The target is a lipocalin-like domain-containing protein from Kocuria, or possibly one domain of it. The binding site spans several of its β-strands and the neighboring loops.

Target sequence: MAISGTWVLHYSWGCTGNYGRTSFDFRAEGTFSGGGFSGSWRQLDGTLLLRFADGPAQYGGTVTGRVGTGAMSTFDGSLNGCWYLIEQGAAGSAEPSDRGADQPADVAGRRAEPGEAAPAELDAAGNRI

The starting design, a 94-residue minibinder: SEEELKEIIEAVKKEAEYDPLADQYNVLINAGEDLDFYNAFAKSPDDFLKKLGISKKDGVTIMKVKVYNDDDEEYDGYIIQIPRKTFIEKILSR

Structure prediction before any mutation:
Amino acid sequence: MAISGTWVLHYSWGCTGNYGRTSFDFRAEGTFSGGGFSGSWRQLDGTLLLRFADGPAQYGGTVTGRVGTGAMSTFDGSLNGCWYLIEQGAAGSAEPSDRGADQPADVAGRRAEPGEAAPAELDAAGNRI
Amino acid sequence: SEEELKEIIEAVKKEAEYDPLADQYNVLINAGEDLDFYNAFAKSPDDFLKKLGISKKDGVTIMKVKVYNDDDEEYDGYIIQIPRKTFIEKILSR
């Protein structure tokens, strides 16, 4: 089923567990926009691919139901990260949690090892900020 | 209990939305949708998975996440990533 509507992207360059957040509106013609970003998407059998109009990041991953997860890299492969994507409105009718969850990921892909350079601060599209 | 396990299995099946061509299934556990279910999972995620007959040995991973509703209210959540083979053999078969 094709992705559509508003989804909240969480992205962590270096898969450090520190996530940036932005929302995208996914449109039927294969475009998305939101948070000052725009780009194109393609979906093949649950695999989602994103490219940004004005940035080097390429996102790839799996979307099933109302959740997507995956990895991204810059065009030259020099920087890598992890992401997850949740359809907005996925929260139900239960009362909001008052727990401040500070650790957005319990298990991620590869962690940065001691002695590795910290990833530069990058926005969702892979541009320095 | 056996009844509680059956409810958990059905919730996982519903959340994952089977896609015959997907390599991986994502299951969202969201405190904003069902706080009791979230708390049962969060108490011991590994024990919860064990009740389902799955574990990290099966390629299953767990991410702690944030979920936002239409009013931009933040809720705690988890994403469980289940490989296709594991999902079919251990979840759908039940």
């Amino acid at each position: 089923m094709a992705i559509s509507g508003t989804w909240v992207l969480h992205y962590s360059w270096g898969c450090t567990g520190n996530y940036g957040r932005t929302s995208f509106d996914f449109r039927a013609e294969g475009t998305f926009s939101g948070g000052g970003f725009s780009g194109s998407w393609r979906q093949l059998d649950g695999t989602l691919l994103l490219r940004f109009a004005d940035g080097p990041a390429q996102y790839g991953g799996t979307v099933t139901g109302r959740v997507g997860t995956g990895a991204m890299s810059t065009f030259d492969g020099s920087l890598n990260g992890c992401w997850y994507l949740i359809e907005q409105g996925a929260a139900g009718s239960a009362e909001p949690s008052d727990r401040g969850a500070d650790q957005p990921a319990d298990v991620a892909g590869r962690r940065a090892e001691p002695g590795e350079a910290a990833p530069a601060e990058l926005d969702a599209a892979g541009n320095r900020i | 209990s056996e009844e509680e396990l059956k409810e958990i299995i059905e919730a996982v099946k519903k959340e994952a939305e089977y896609d015959p061509l997907a390599d991986q299934y994502n299951v969202l556990i969201n405190a904003g949708e069902d706080l009791d279910f979230y708390n049962a999972f969060a108490k011991s995620p590994d024990d919860f998975l064990k009740k389902l007959g799955i574990s990290k040995k099966d390629g299953v991973t767990i991410m702690k996440v944030k979920v936002y509703n239409d009013d931009d209210e933040e809720y705690d959540g988890y994403i469980i990533q289940i490989p296709r083979k594991t999902f079919i053999e251990k979840i759908l078969s039940r």

All structures and outcomes here are computed, with each effect estimated at the modelled interface and none measured. Each mutant is built on and compared with the reference, the best design up to that point. Mutations always refer to the binder.

The first mutant combines L28W and Y75E. In the binder's second strand, Leu28 rests against target Arg66, Val67 and Ile86, while Tyr75 in the fourth lies against target Ala91, Glu95 and Pro96. Predicted affinity is much lower. Neither new residue can be placed reliably on the target. Tryptophan may crowd the site, and glutamate trades a ring for a charge near target Glu95, but the effects cannot be separated.

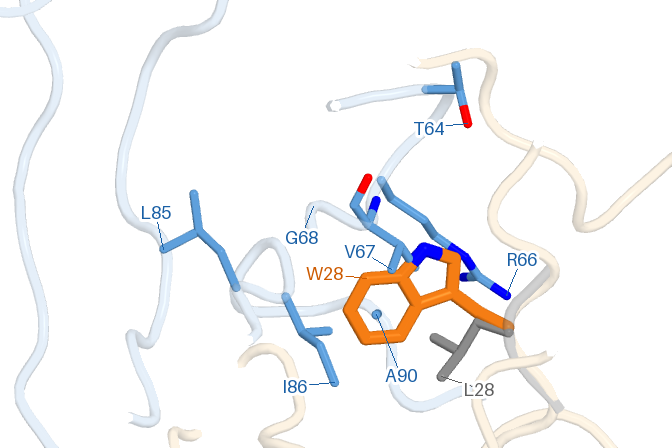
L28W, overlaid on the earlier pose near target Arg66, Val67 and Ile86, with the old side chain gray, the new one orange and target residues blue. Only one of the repeated predictions is pictured each time, with dashes for its possible hydrogen bonds; a bond that most other predictions lack is treated as absent in the text.

N26W and N30L both alter the second strand. Binder Asn26 hydrogen-bonds with target Thr62, Thr64 and Val67, and Asn30 with the backbone of target Ala90. The pair gives a far lower predicted affinity. Trp26 lies against target Thr64 and Val67, Leu30 only grazes target Arg66, and the binder moves. Losing the hydrogen bonds at both positions is a plausible cause.

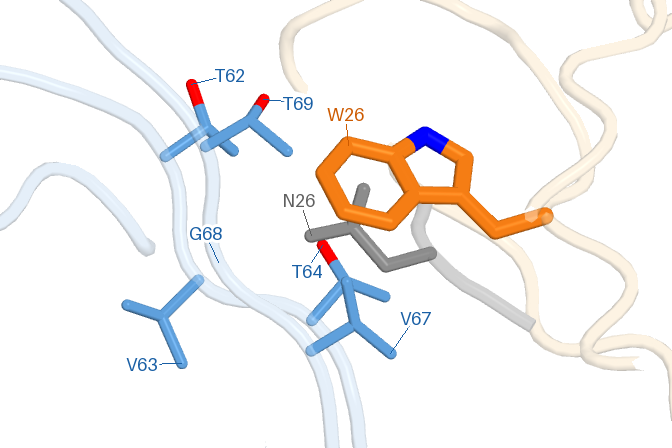
N26W with target Thr62, Thr64 and Val67.

Y68F removes the hydroxyl from a third-strand tyrosine that contacts target His10 and Arg21. Predicted affinity is essentially unchanged. Phenylalanine meets the same residues, suggesting that the ring supplies the useful contact.

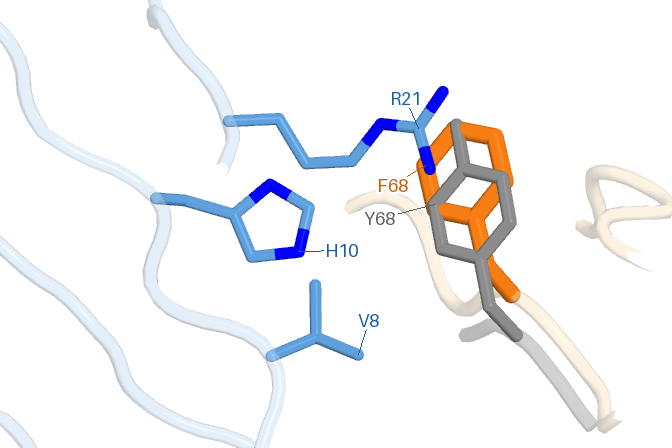
Y68F with target Val8, His10 and Arg21.

The next mutant carries E33K and K64P. Binder Glu33, in a loop, forms a salt bridge with target Arg66 and touches Gly92; Lys64, in the third strand, brushes target Ala101 and Pro104. Here predicted affinity is lower. Lys33 makes only a backbone hydrogen bond to target Ala91, and Pro64 has no lasting contact. Binder Glu15 also loses its bridge to target Arg66. Charge reversal beside that arginine is a likely cost, though this mutant does not isolate it.

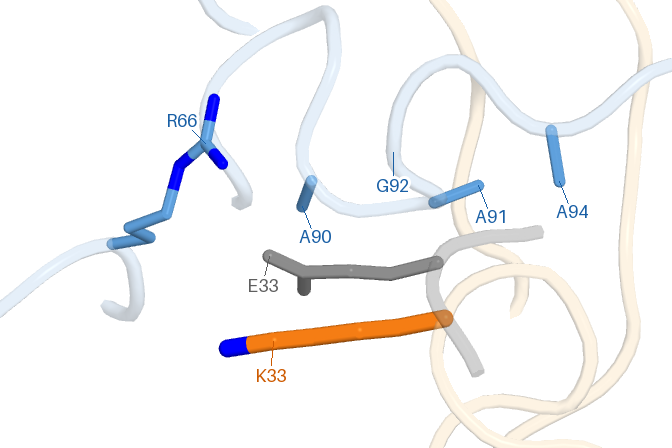
E33K with target Arg66, Ala91 and Gly92.

E7K and A22K introduce lysines in the first helix and in a loop. Binder Glu7 has no persistent target contact, and Ala22 lightly touches target Asp45 and Thr64. Predicted affinity is higher, and this mutant becomes the reference. Lys7 stays clear of the target, while Lys22 hydrogen-bonds to target Thr69. The binder resettles, bringing its Glu17 against target Thr64 and its Asp19 into a hydrogen bond with target Thr62, while Gln24 and Asn26 each give up a bond. The new seating may explain the gain, which cannot be assigned to either lysine alone.

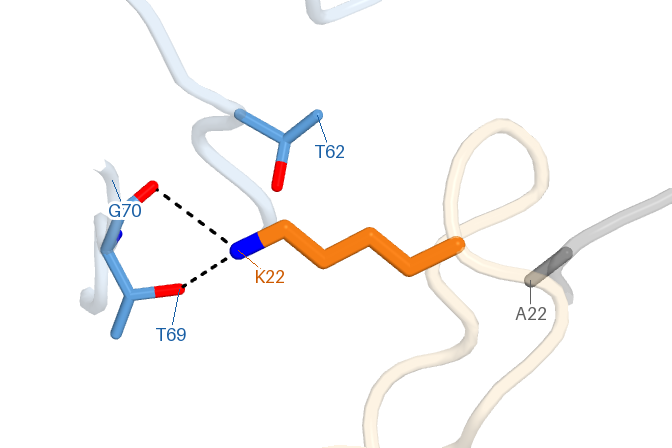
A22K with target Thr62, Thr69 and Gly70, the old binder superposed on the new pose.

K66R is paired with E73Y. The backbone of binder Lys66, in the third strand, hydrogen-bonds to target Tyr84, and Glu73, in the fourth, skims target Pro96. The result is a lower predicted affinity. The new arginine bonds to target His10 and Tyr84 and bridges to Glu116, but sits near the like charges of target Arg21 and Arg110. Tyr73 meets target Arg110 and Arg111. Meanwhile, binder Tyr68 and Asn69 lose backbone bonds to target Gln88, Ala90 and Ala91, a loss that, with the repulsion, may outweigh the additions.

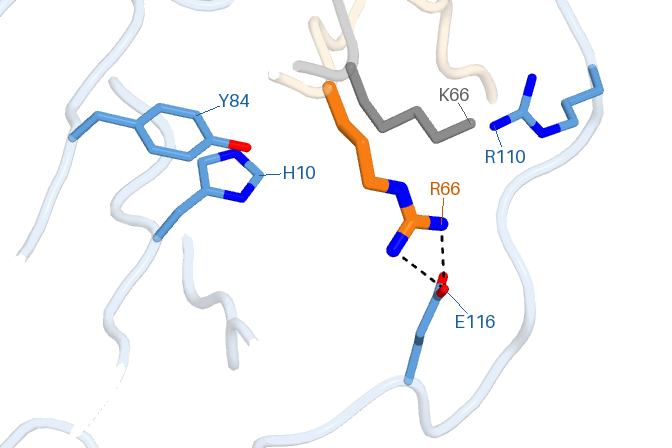
K66R with target His10, Tyr84, Arg110 and Glu116.

K64P is then tested alone, replacing a lysine that now marginally contacts target Tyr84. Predicted affinity stays about level. Proline makes the same faint contact, although the binder moves. Its tolerance here points to E33K as the likelier cause of the earlier drop, with the caveat that the reference has changed.

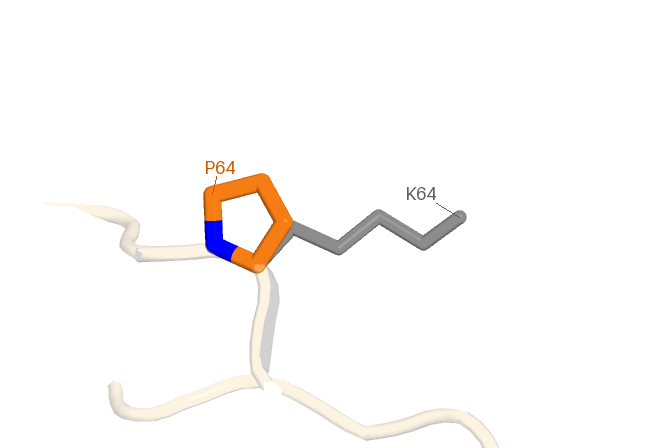
K64P, with the old binder superposed on the new pose and no target residue near enough to draw.

P45W replaces a third-helix proline that makes no regular contact with the target. There is no appreciable change in predicted affinity. Tryptophan finds no steady partner either, so its large surface apparently goes unused. Elsewhere, binder Glu33 gains contact with target Ala90 and Ala91, and Glu15 loses its salt bridge.

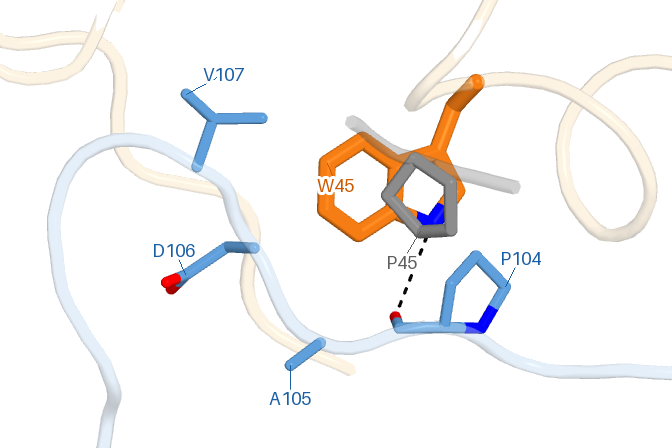
P45W with target Pro104, Ala105, Asp106 and Val107.

V67T alters a third-strand valine nestled against target Ile86, Ala90 and Ala91. Predicted affinity is lower. Threonine retains only the Ile86 contact, and as the binder moves, its Leu28 and Val65 both leave that isoleucine. Threonine and valine are similar in shape, so the likely problem is a polar hydroxyl in a nonpolar cluster.

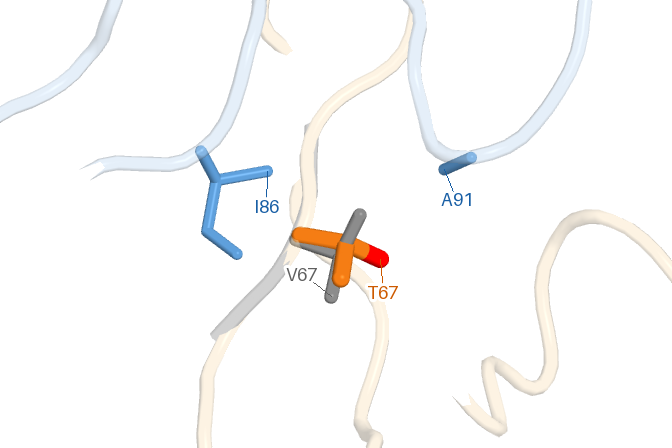
V67T with target Ile86 and Ala91, the old binder superposed on the new pose.

V65P and D76E are made together. Binder Val65, in the third strand, sits against target Tyr84 and Ile86, while Asp76, in the fourth, grazes target Gly100 and Ala101. This combination has a much lower predicted affinity. Pro65 keeps the valine's partners and Glu76 brushes target Gln103, but binder Leu28 parts from target Ile86. Proline lacks a backbone NH and may distort the strand, although a contribution from D76E cannot be excluded.

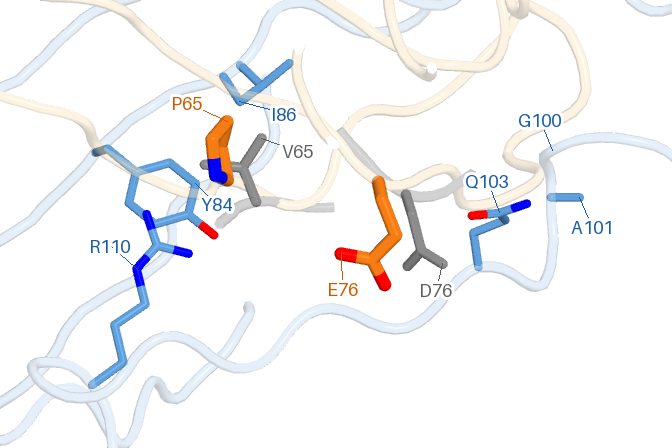
V65P and D76E with target Tyr84, Ile86, Gly100, Ala101 and Gln103.

Another mutant joins N26Y with D76T. In this reference, binder Asn26 hydrogen-bonds to target Thr64, and Asp76 has only its light contact with target Gly100 and Ala101. Predicted affinity is comparable to that of the reference. Tyr26 lies against target Thr64 and Val67 and bonds to the backbone of Thr64 and Arg66, while Thr76 bonds to the backbone of target Gln103. Contacts lost by binder Glu17 and Asp19 may offset these. Position 26 can evidently hold a ring, so bulk alone is unlikely to explain the N26W and N30L result.

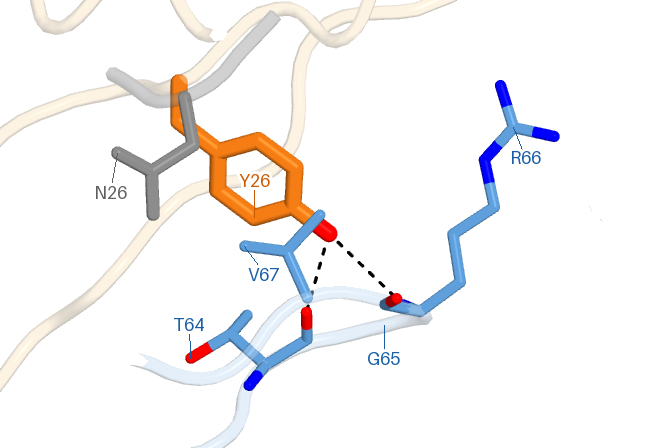
N26Y with target Thr64, Gly65, Arg66 and Val67.

Y38F and I79W affect the second helix and fourth strand. Binder Tyr38 has no sustained target contact, whereas Ile79 touches target Val67. Predicted affinity is lower for the pair. Phe38 remains uninvolved, and Trp79 reaches target Thr64 as well as Val67. The binder moves, and its Glu17 and Asp19 lose interactions with target Thr62, Thr64 and Gly65. Displacement by the larger side chain at 79 is plausible but not isolated.

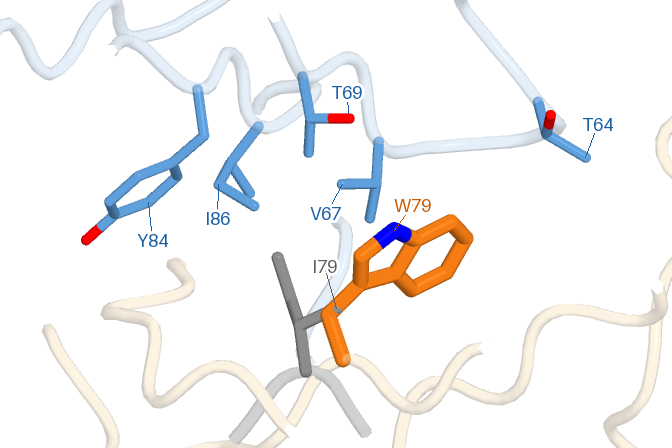
I79W with target Thr64, Val67, Thr69, Tyr84 and Ile86.

K22E reverses the charge of the loop lysine that hydrogen-bonds to target Thr69. Predicted affinity hardly differs. The binder's position adjusts, and glutamate makes no steady target contact. Neither the lysine's bond nor its positive charge appears essential, so they are unlikely to account by themselves for the gain with E7K and A22K.

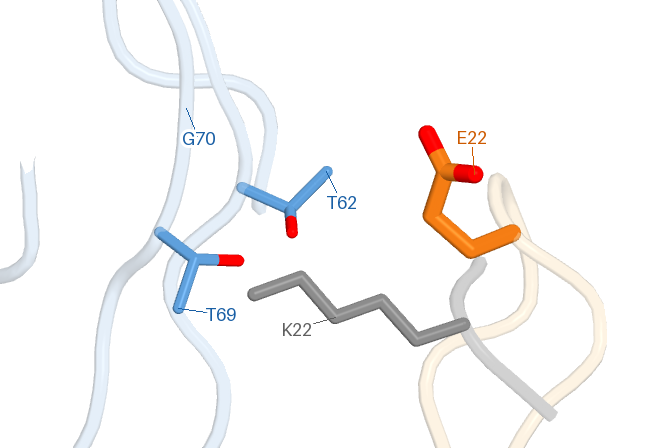
K22E with target Thr62, Thr69 and Gly70.

V65F places an aromatic ring where binder Val65 meets target Tyr84 and Ile86. Predicted affinity is far lower. No dependable bound arrangement emerges, so the new contacts cannot be described, but the ring is probably too large for the space. Together with the proline mutant, this suggests a need for a compact side chain on a regular strand.

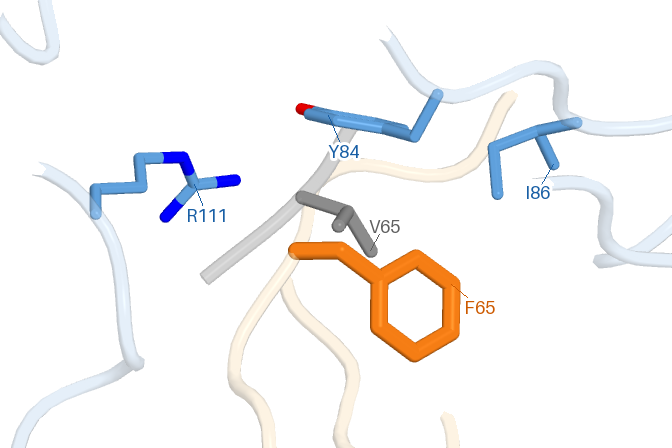
V65F with target Tyr84, Ile86 and Arg111.

Y68F is tested on the present reference, where binder Tyr68 contacts target Val8 and Arg21, hydrogen-bonds to that arginine, and pairs its backbone with target Gly89, Ala90 and Ala91. Again, predicted affinity is about the same. Phenylalanine preserves everything except the bond to Arg21, so the hydroxyl seems dispensable in both backgrounds.

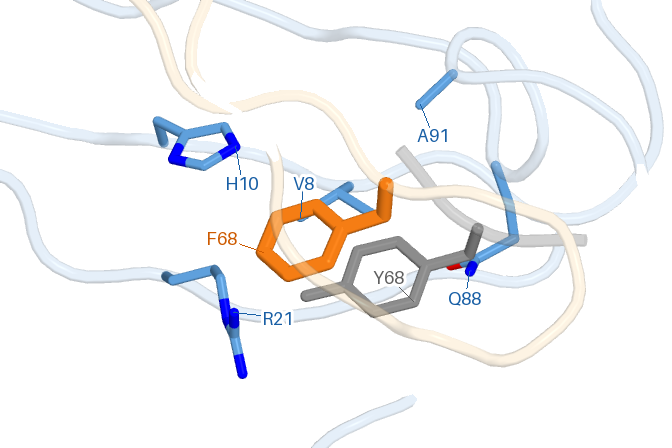
Y68F with target Val8, His10, Arg21, Gln88 and Ala91.

L21V shortens a loop leucine that leans on target Thr47 and Thr62. The mutant has a higher predicted affinity and becomes the reference. Valine keeps only the Thr62 contact, but binder Lys22 now also reaches target Thr62, Met63 reaches target Thr69, and Tyr68 reaches target His10. The smaller side chain may let the surrounding surfaces fit more closely.

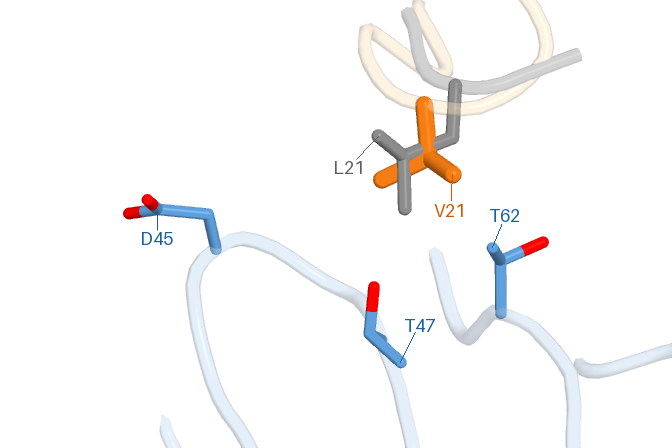
L21V with target Asp45, Thr47 and Thr62.

D72Y replaces a fourth-strand aspartate that forms a salt bridge with target Arg21. Predicted affinity remains similar. Tyrosine instead lies against target Gln88, and binder Asp70 gains hydrogen bonds to target Gln88 and Ser93, while binder Lys66 and Tyr68 leave target His10. The gains and losses appear to balance.

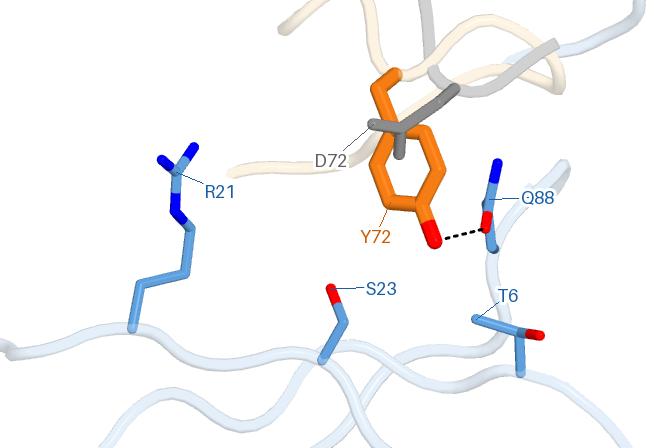
D72Y with target Arg21 and Gln88.

The best design overall carries E7K, A22K and L21V. Its predicted affinity is much higher than that of the starting design, and its interface is modelled with confidence.

Final sequence: SEEELKKIIEAVKKEAEYDPVKDQYNVLINAGEDLDFYNAFAKSPDDFLKKLGISKKDGVTIMKVKVYNDDDEEYDGYIIQIPRKTFIEKILSR

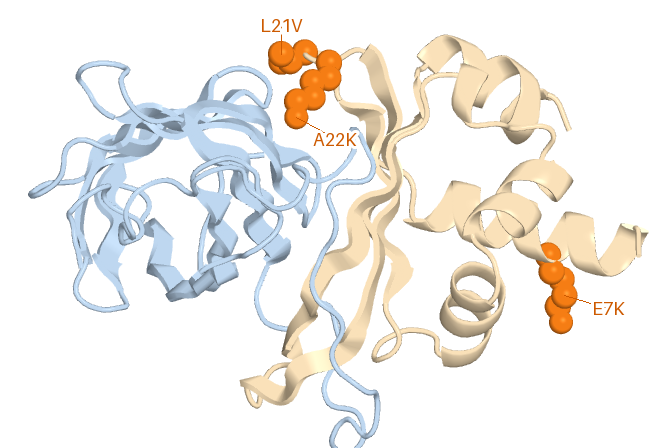
The final complex, with the target pale blue, the binder pale orange and the side chains that differ from the start shown as orange spheres.

The predictions favor a compact nonpolar center against target Val67, Tyr84, Ile86, Ala90 and Ala91, supplied by binder Leu28, Met63, Val65, Val67 and Ile79. The firmest evidence is for the binder's valines, since phenylalanine at 65 and threonine at 67 each lower predicted affinity alone. Proline at 65 and tryptophan at 28 or 79 also look unfavorable, though each is tested only alongside another mutation.

Beside this center, the models favor preserving the backbone hydrogen bonds from binder positions 66 and 68 to 70 to target Tyr84 and the loop from Gln88 to Gly92. Either tyrosine or phenylalanine at binder 68 serves against target Val8 and Arg21. More tentatively, they favor an acid at binder 33 facing target Arg66, hydrogen-bonding side chains at 26 and 30, and avoiding the combination of arginine at 66 and tyrosine at 73.

Near target Thr62 and Thr64, the predictions favor valine over leucine at binder 21, with Glu17 and Asp19 seated against the threonines. Binder positions 22, 45, 64 and 72 accept the substitutions tested singly on the later references. Added bulk brings no predicted gain in any mutant, and this target appears to prefer modest side chains that let the binder's strands sit close.